# Side-chain swaps in a minibinder against a Trichoderma EthD domain-containing protein

The target is an EthD domain-containing protein from Trichoderma.

Target sequence: MSNGQILLKRNPIFNDKDKDFYASWENEHGQQALPWALATGVVYYAQSNDPNFSTDDWDGAIEYNVDPSASTVANSPSREAASAAYYKEQILVDERRLFIGDASSHSKHVPGRTVSGKKVVMIENGRATRPIDERWVKLWQEYLDRYTSTQ

Starting binder sequence: MMTEEEIEKKKEKIVKIYGKIEDPDKVKKVLDSLSKSFLEYLVEFYLDVRGNEKSLKRILKVLLS

Modelled complex:
Amino acid sequence: MSNGQILLKRNPIFNDKDKDFYASWENEHGQQALPWALATGVVYYAQSNDPNFSTDDWDGAIEYNVDPSASTVANSPSREAASAAYYKEQILVDERRLFIGDASSHSKHVPGRTVSGKKVVMIENGRATRPIDERWVKLWQEYLDRYTSTQ
Amino acid sequence: MMTEEEIEKKKEKIVKIYGKIEDPDKVKKVLDSLSKSFLEYLVEFYLDVRGNEKSLKRILKVLLS
Repeated sequence: MSNGQILLKRNPIFNDKDKDFYASWENEHGQQALPWALATGVVYYAQSNDPNFSTDDWDGAIEYNVDPSASTVANSPSREAASAAYYKEQILVDERRLFIGDASSHSKHVPGRTVSGKKVVMIENGRATRPIDERWVKLWQEYLDRYTSTQ
Repeated sequence: MMTEEEIEKKKEKIVKIYGKIEDPDKVKKVLDSLSKSFLEYLVEFYLDVRGNEKSLKRILKVLLS
């Protein structure tokens, strides 16, 4: 599915706070992303979030696959706007909390299978692998509602 | 998966096409702020797909707002 991985570096506010960083990434950010990612057509999403991550200067990695046929957002102008707004206001904001600076400046694309070790698979075969926290399901629905009444 | 060089070329293309609607420097700053995974998604689903120009414009307007 994915041919590549993206290495990520933690925000320095998590220096010496491994437990807090990895738990927040898996259980807060990972959950926050799930309703949005599923709607955009993500069919596979995994975090390489092992505290013993073996790549120098990097704290973890992600990998993912998107299938256009799985998207409920594509070809819906209101859902496309909602998705972009959710990304900008929720996902990107939380990325800047977790990861150093602007993610595009402090992430690196690498070939697939570059990162070894344990992975947490969050989405597989187009389905969440664990229950999604209702907080984020409701928040995503609020974004959809915001753009369907006037678009 | 796009290489780092290809990513930068795609950003330049977006700026050339959509910078006329907004300030090209503002468009560039927004594109530089996006995660690489999200930018790759925009390229694969919208920029490089014929007929999706209006959708990409709409998405960019939200990101720029």

Every structure and outcome below comes from computation, so the verdicts reflect predictions and not measured affinities.

## Step 1: L63A

The starting design served as the first incumbent, the best design so far, against which a swap was judged. Its Leu63, in helix 4, rested against Ala84 on a target helix. L63A cut this side chain back to a methyl group.

Predicted affinity was far lower, and the starting design was kept. The variant could not be placed on the target with confidence, so its contacts were unknown. One small contact hardly explained so large a loss. Leucine may also have supported the binder's own hydrophobic core, holding helix 4 in position.

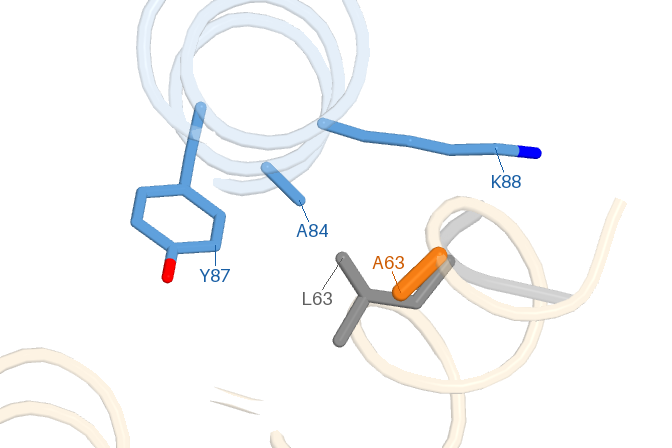
L63A is shown near target Ala84, Tyr87 and Lys88, with the old side chain in gray, the new one in orange and target residues in blue. The close-ups each come from a single predicted structure, whose polar contacts are dashed; the text counts only contacts that most of the models share.

## Step 2: F38Y

Binder Phe38, in helix 3, lay against the target's aromatic residues Trp36 and Tyr87. F38Y added a hydroxyl group to its ring.

The variant outperformed the starting design in silico and became the incumbent. Tyr38 kept the same partners, and no hydrogen bond from it to the target appeared, so the contacts did not explain the gain. Possibly the hydroxyl suited a partly exposed edge of the site while the ring preserved the aromatic packing.

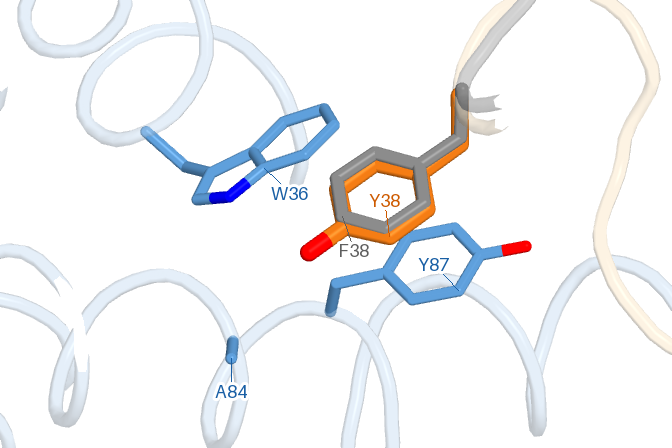
F38Y is shown with target Trp36, Ala84 and Tyr87.

## Step 3: Y41F

Y41F made the opposite chemical change one turn along helix 3. It removed the hydroxyl from binder Tyr41, which packed against target Thr40.

The predicted effect was neutral, and Tyr41 stayed. Phe41 met Thr40 just as tyrosine had, suggesting that the ring supplied the useful contact and the hydroxyl added little.

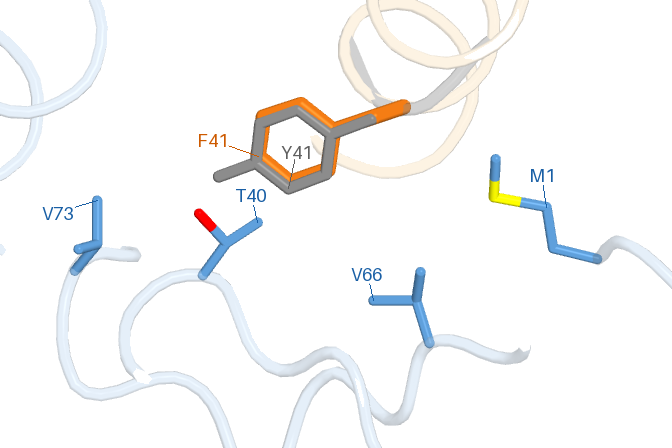
Y41F is shown with target Met1, Thr40, Val66 and Val73.

## Step 4: M1A/E40I

M1A/E40I altered two sites. The binder's N-terminal Met1 lay across target Ser2, Gly4, Gln5, Ile6 and His109. Binder Glu40, in helix 3, formed hydrogen bonds to Tyr64 and His109, both on target strands.

Together the swaps were predicted to strengthen binding, and both were carried forward. Ala1 only grazed target Ser2, Asn3, Gly4 and His109, while Ile40 packed against His109. Elsewhere, binder Ser37 gained a backbone hydrogen bond to target Tyr64, Tyr41 reached target Val66, and Phe45 reached target Ser71.

These additions suggested that helix 3 had settled differently. Burying a carboxylate carries a desolvation cost that hydrogen bonds do not always repay, which may have favored isoleucine. Shortening the terminus could also have helped, and neither swap could be credited alone.

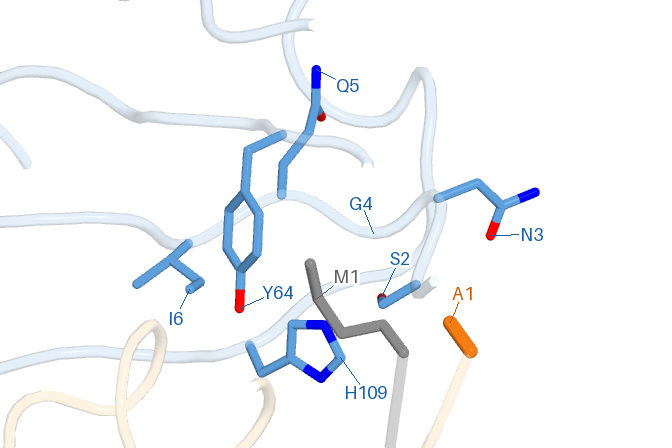
M1A is shown with target Ser2, Asn3, Gly4, Gln5, Ile6, Tyr64 and His109.

## Step 5: F45H

Farther along helix 3, binder Phe45 touched target Val66, Pro68, Ser71 and Ala74. F45H substituted a smaller, more polar ring.

This swap was computed to be favorable, and His45 joined the incumbent. It retained Val66 and Pro68 but no longer reached Ser71 or Ala74, so the gain did not come from broader contact. A compact ring may have fitted better beside the valine and proline, with its polar nitrogens able to face water.

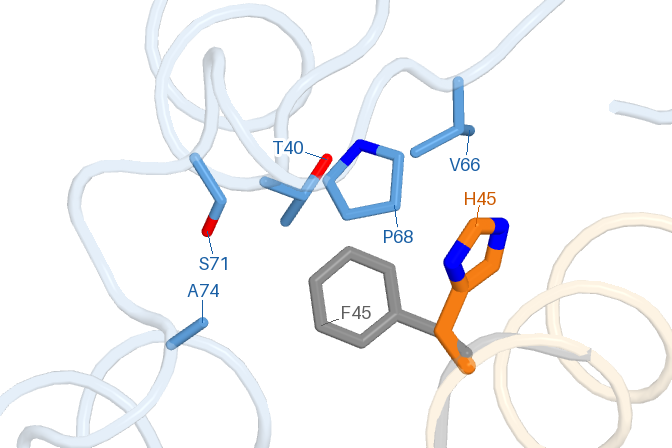
F45H is shown with target Thr40, Val66, Pro68, Ser71 and Ala74.

## Step 6: D32F/R58Y

D32F/R58Y replaced two charged binder residues with aromatic ones. Asp32, in helix 2, had no persistent target contact in the incumbent. Arg58, in helix 4, lay against target Pro77 and formed a salt bridge with target Glu80.

The pair underperformed by a wide margin in silico and was discarded. No reliable binding arrangement emerged. A rigid tyrosine might have fitted poorly where the flexible arginine had been, or phenylalanine might have disturbed the end of helix 2. The step could not separate these possibilities.

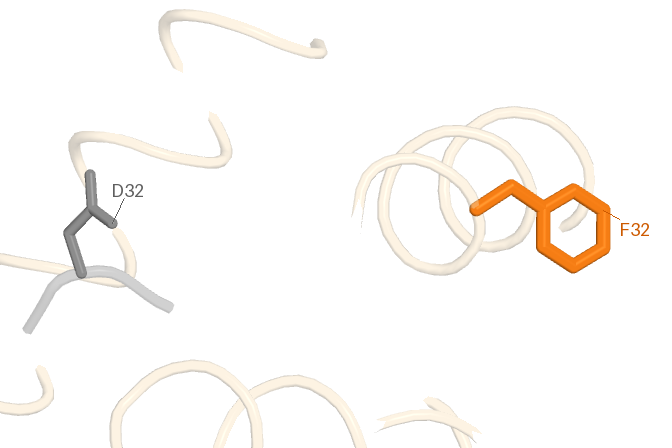
D32F is shown with the variant laid onto the earlier design's pose, where no target residue is close enough to be drawn.

## Step 7: Y38K

Y38K put a flexible, positively charged side chain in place of binder Tyr38, whose ring packed against target Trp36 and Tyr87.

The predicted effect was strongly negative, and tyrosine was retained. The modelling produced no trustworthy complex. Lysine can interact with aromatic faces, but here it probably could not replace the broad surface of a ring, and partly burying its charge would have been costly. Both phenylalanine and tyrosine had supported a defined interface, pointing to a need for a ring.

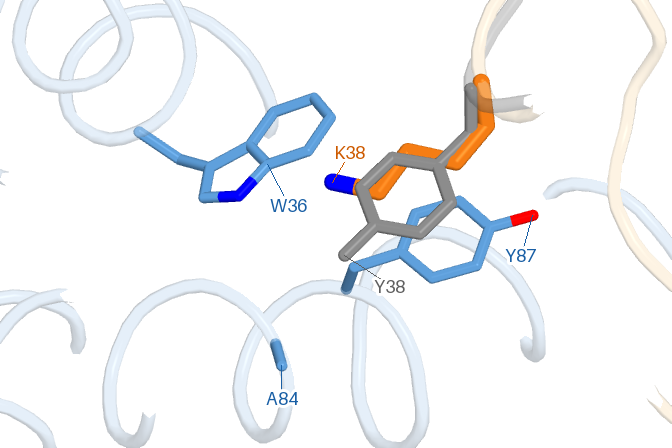
Y38K is shown with the variant laid onto the earlier design's pose, near target Trp36, Ala84 and Tyr87.

## Step 8: S65H

The binder's C-terminal Ser65 made a backbone hydrogen bond to target Lys88. S65H enlarged its side chain.

Predicted affinity was essentially unchanged, so the incumbent stood. His65 made the same backbone hydrogen bond. Main-chain atoms are common to both residues, which probably explained the indifference to the swap.

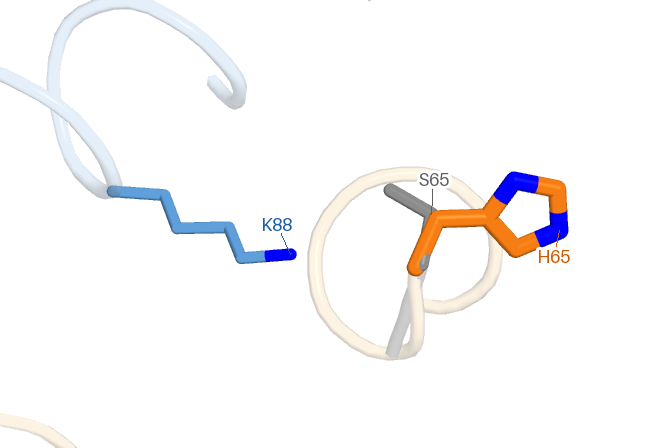
S65H is shown with target Lys88.

## Step 9: I59L

Binder Ile59, in helix 4, contacted target Ala84. I59L moved the branch point of the side chain without changing its size.

The variant performed on a par with the incumbent in silico and was not adopted. Leu59 touched target Glu80 as well as Ala84, and binder Leu63 picked up target Tyr87. Either aliphatic shape apparently covered this patch adequately, and the added contacts brought no evident benefit.

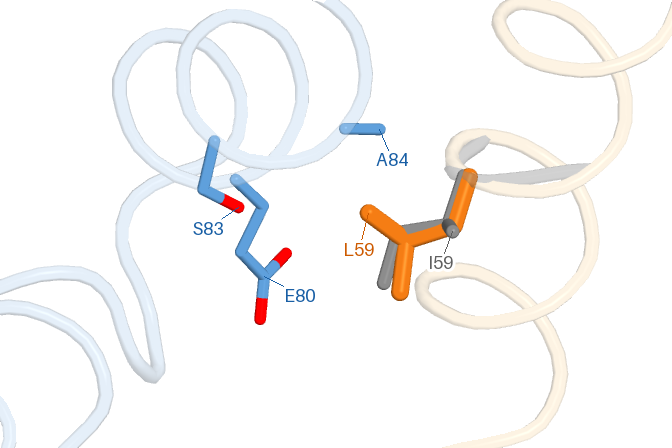
I59L is shown with target Glu80, Ser83 and Ala84.

## Step 10: V62Y

On the same face of helix 4, binder Val62 sat against target Ala81, Ala84 and Ala85. V62Y introduced a much larger side chain.

The swap was predicted to weaken binding, and valine stayed. Tyr62 touched only Ala81. Clustered alanines offer a shallow nonpolar surface that lets helices approach closely. Valine seemed to match it, whereas the long ring probably had to turn away.

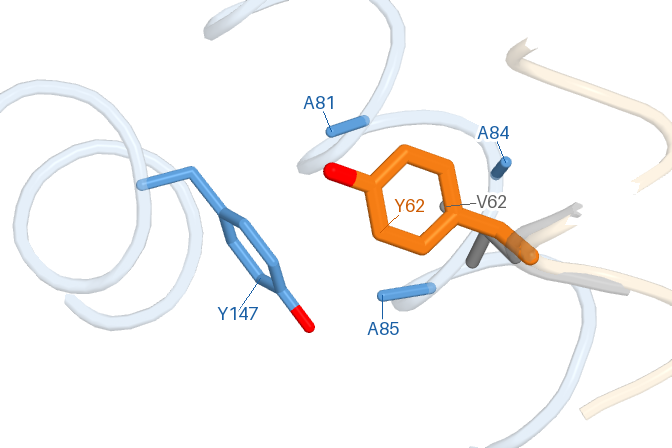
V62Y is shown with target Ala81, Ala84, Ala85 and Tyr147.

## Step 11: R58Q

R58Q removed the charge from binder Arg58, which packed on target Pro77 and paired with target Glu80.

The swap was computed to be neither favorable nor unfavorable, and arginine remained. Gln58 lost the salt bridge, but it still lay against Pro77 and formed a hydrogen bond to that residue's backbone. The new bond may have compensated, or the salt bridge may have been worth little. Either way, loss of the ion pair alone was an unlikely explanation for step 6.

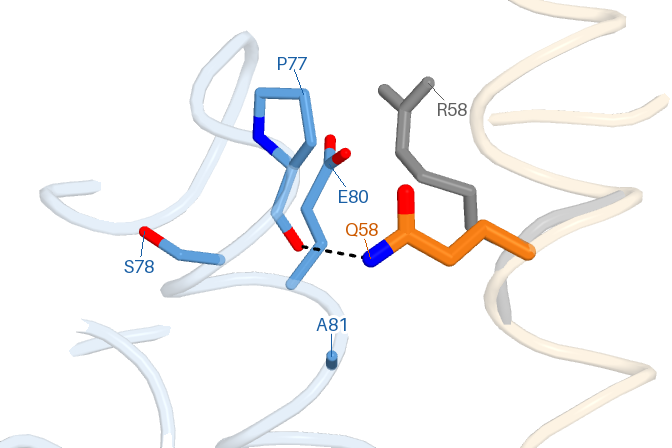
R58Q is shown with target Pro77, Ser78, Glu80 and Ala81.

## Step 12: H45W

Binder His45 packed against target Val66 and Pro68. H45W replaced it with the largest aromatic side chain.

Predicted affinity was lower, so histidine was kept. Trp45 held on to Pro68 but lost Val66, perhaps because the indole was too wide to sit against both. Histidine had now outperformed both phenylalanine and tryptophan in silico, consistent with a preference for a small ring, greater polarity or both.

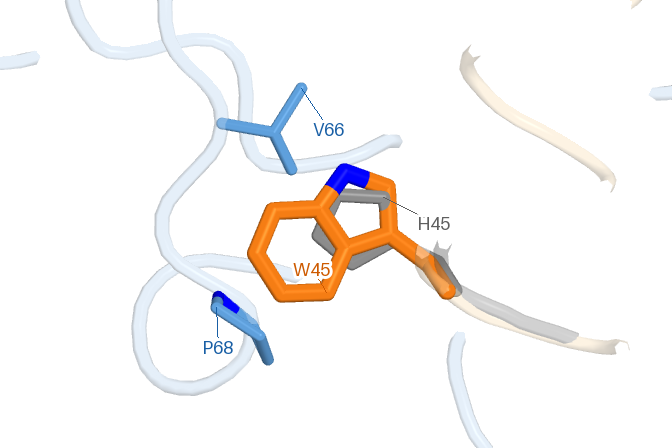
H45W is shown with target Val66 and Pro68.

## Step 13: I40L

I40L exchanged binder Ile40, which rested on target His109, for its isomer leucine.

The predicted effect was negligible, and the incumbent was unchanged. Leu40 also packed against His109. The imidazole apparently accepted a nonpolar neighbor without demanding a particular branching pattern.

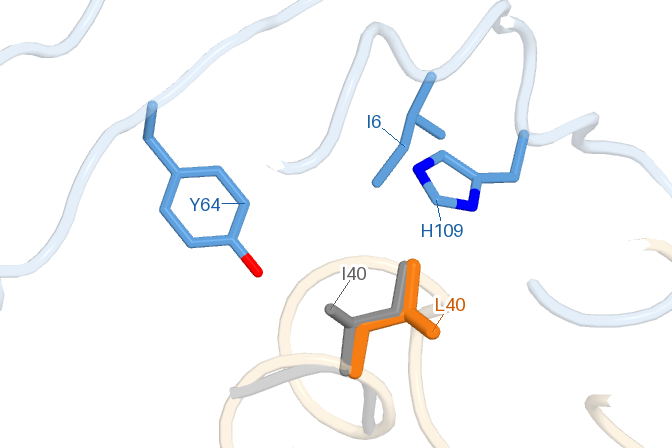
I40L is shown with target Ile6, Tyr64 and His109.

## Step 14: T3S/I40F

T3S/I40F trimmed binder Thr3, an N-terminal loop residue with no lasting target contact. It also placed a ring at position 40, where isoleucine touched target His109.

The variant roughly matched the incumbent in silico, and neither swap was kept. Ser3 likewise made no stable contact, while Phe40 reached target Met1 and Ile6 in addition to His109. However, binder Glu4 lost its hydrogen bond to the His109 backbone, and binder Ile7 lost its packing on that residue. The larger ring may have gained surface at the expense of helix 1, although a contribution from T3S could not be excluded.

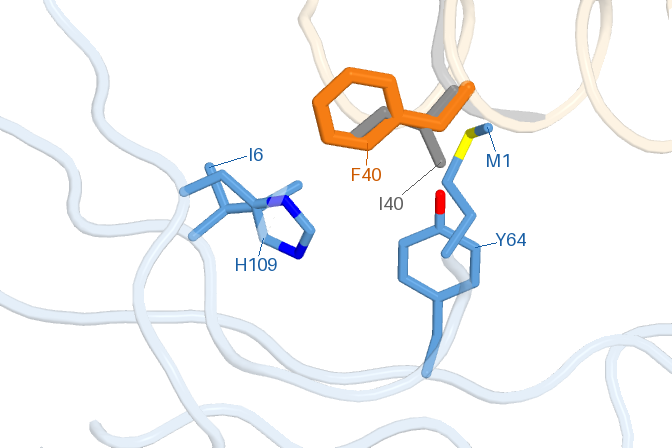
I40F is shown with target Met1, Ile6, Tyr64 and His109.

## Step 15: L34I

Binder Leu34, in the loop leading into helix 3, packed against target Tyr87. L34I made the side chain beta-branched.

Predicted affinity held about level, and leucine remained. Ile34 preserved the contact with Tyr87, suggesting that nonpolar bulk mattered more here than exact shape.

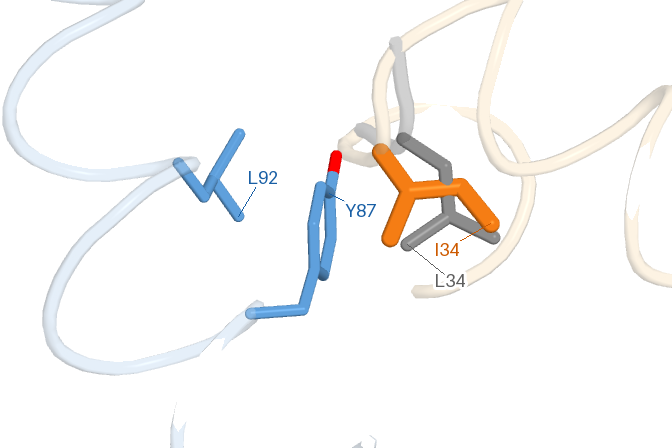
L34I is shown with target Tyr87 and Leu92.

## Step 16: I7T/S55H

I7T/S55H changed residues at opposite ends of the interface. Binder Ile7, in helix 1, packed against target His109, and binder Ser55, in helix 4, formed a hydrogen bond to target Glu80.

The combination was computed to be unfavorable and was rejected. Thr7 had no consistent target contact, and binder Lys36 lost its hydrogen bond to the backbone of target Ser107. His55 kept a hydrogen bond to Glu80 and also packed against it. The visible losses clustered near His109, making I7T a plausible cause, but neither swap was tested alone.

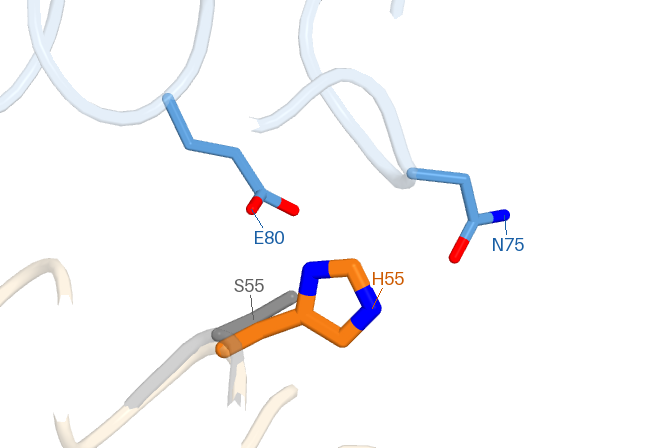
S55H is shown with target Asn75 and Glu80.

## The best design

The best design was the incumbent from step 5, carrying M1A/F38Y/E40I/F45H. It outperformed the starting design in silico by a large margin, and its interface was predicted with confidence.

Final binder sequence: AMTEEEIEKKKEKIVKIYGKIEDPDKVKKVLDSLSKSYLIYLVEHYLDVRGNEKSLKRILKVLLS

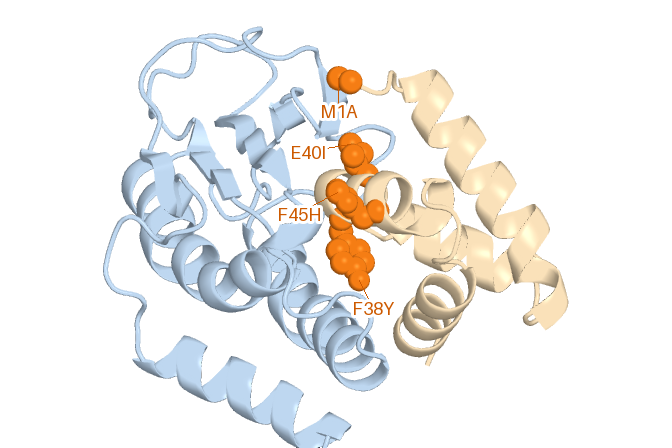
The whole final complex is shown with the target in pale blue, the binder in pale orange and the side chains that differ from the start as orange spheres.

## What the predictions favored for this target

Binder helices 3 and 4 carried most of the modelled interface. In helix 3, the predictions favored an aromatic ring at position 38, preferably tyrosine, against target Trp36 and Tyr87. Position 45 did best with compact histidine against target Val66 and Pro68. Position 41 accepted tyrosine or phenylalanine beside target Thr40, and position 40 accepted several hydrophobic residues against target His109. The preceding loop suited leucine or isoleucine at position 34.

In helix 4, the predictions favored small, nonpolar valine at position 62 against the target's alanine patch, isoleucine or leucine at 59, and leucine at 63, perhaps for structural support. Target Glu80 was met by binder Tyr46, Ser55 and Arg58, although glutamine served about as well at 58. Backbone hydrogen bonds involving target Tyr64, Tyr87, Lys88, Arg96, Ser107 and His109 completed the interface.

The predictions argued against lysine at 38, alanine at 63, and bulky rings such as tryptophan at 45 or tyrosine at 62. D32F/R58Y and I7T/S55H were disfavored as pairs, with individual blame unresolved. Overall, they favored side chains sized to the local target surface over those that were simply larger or touched more of it.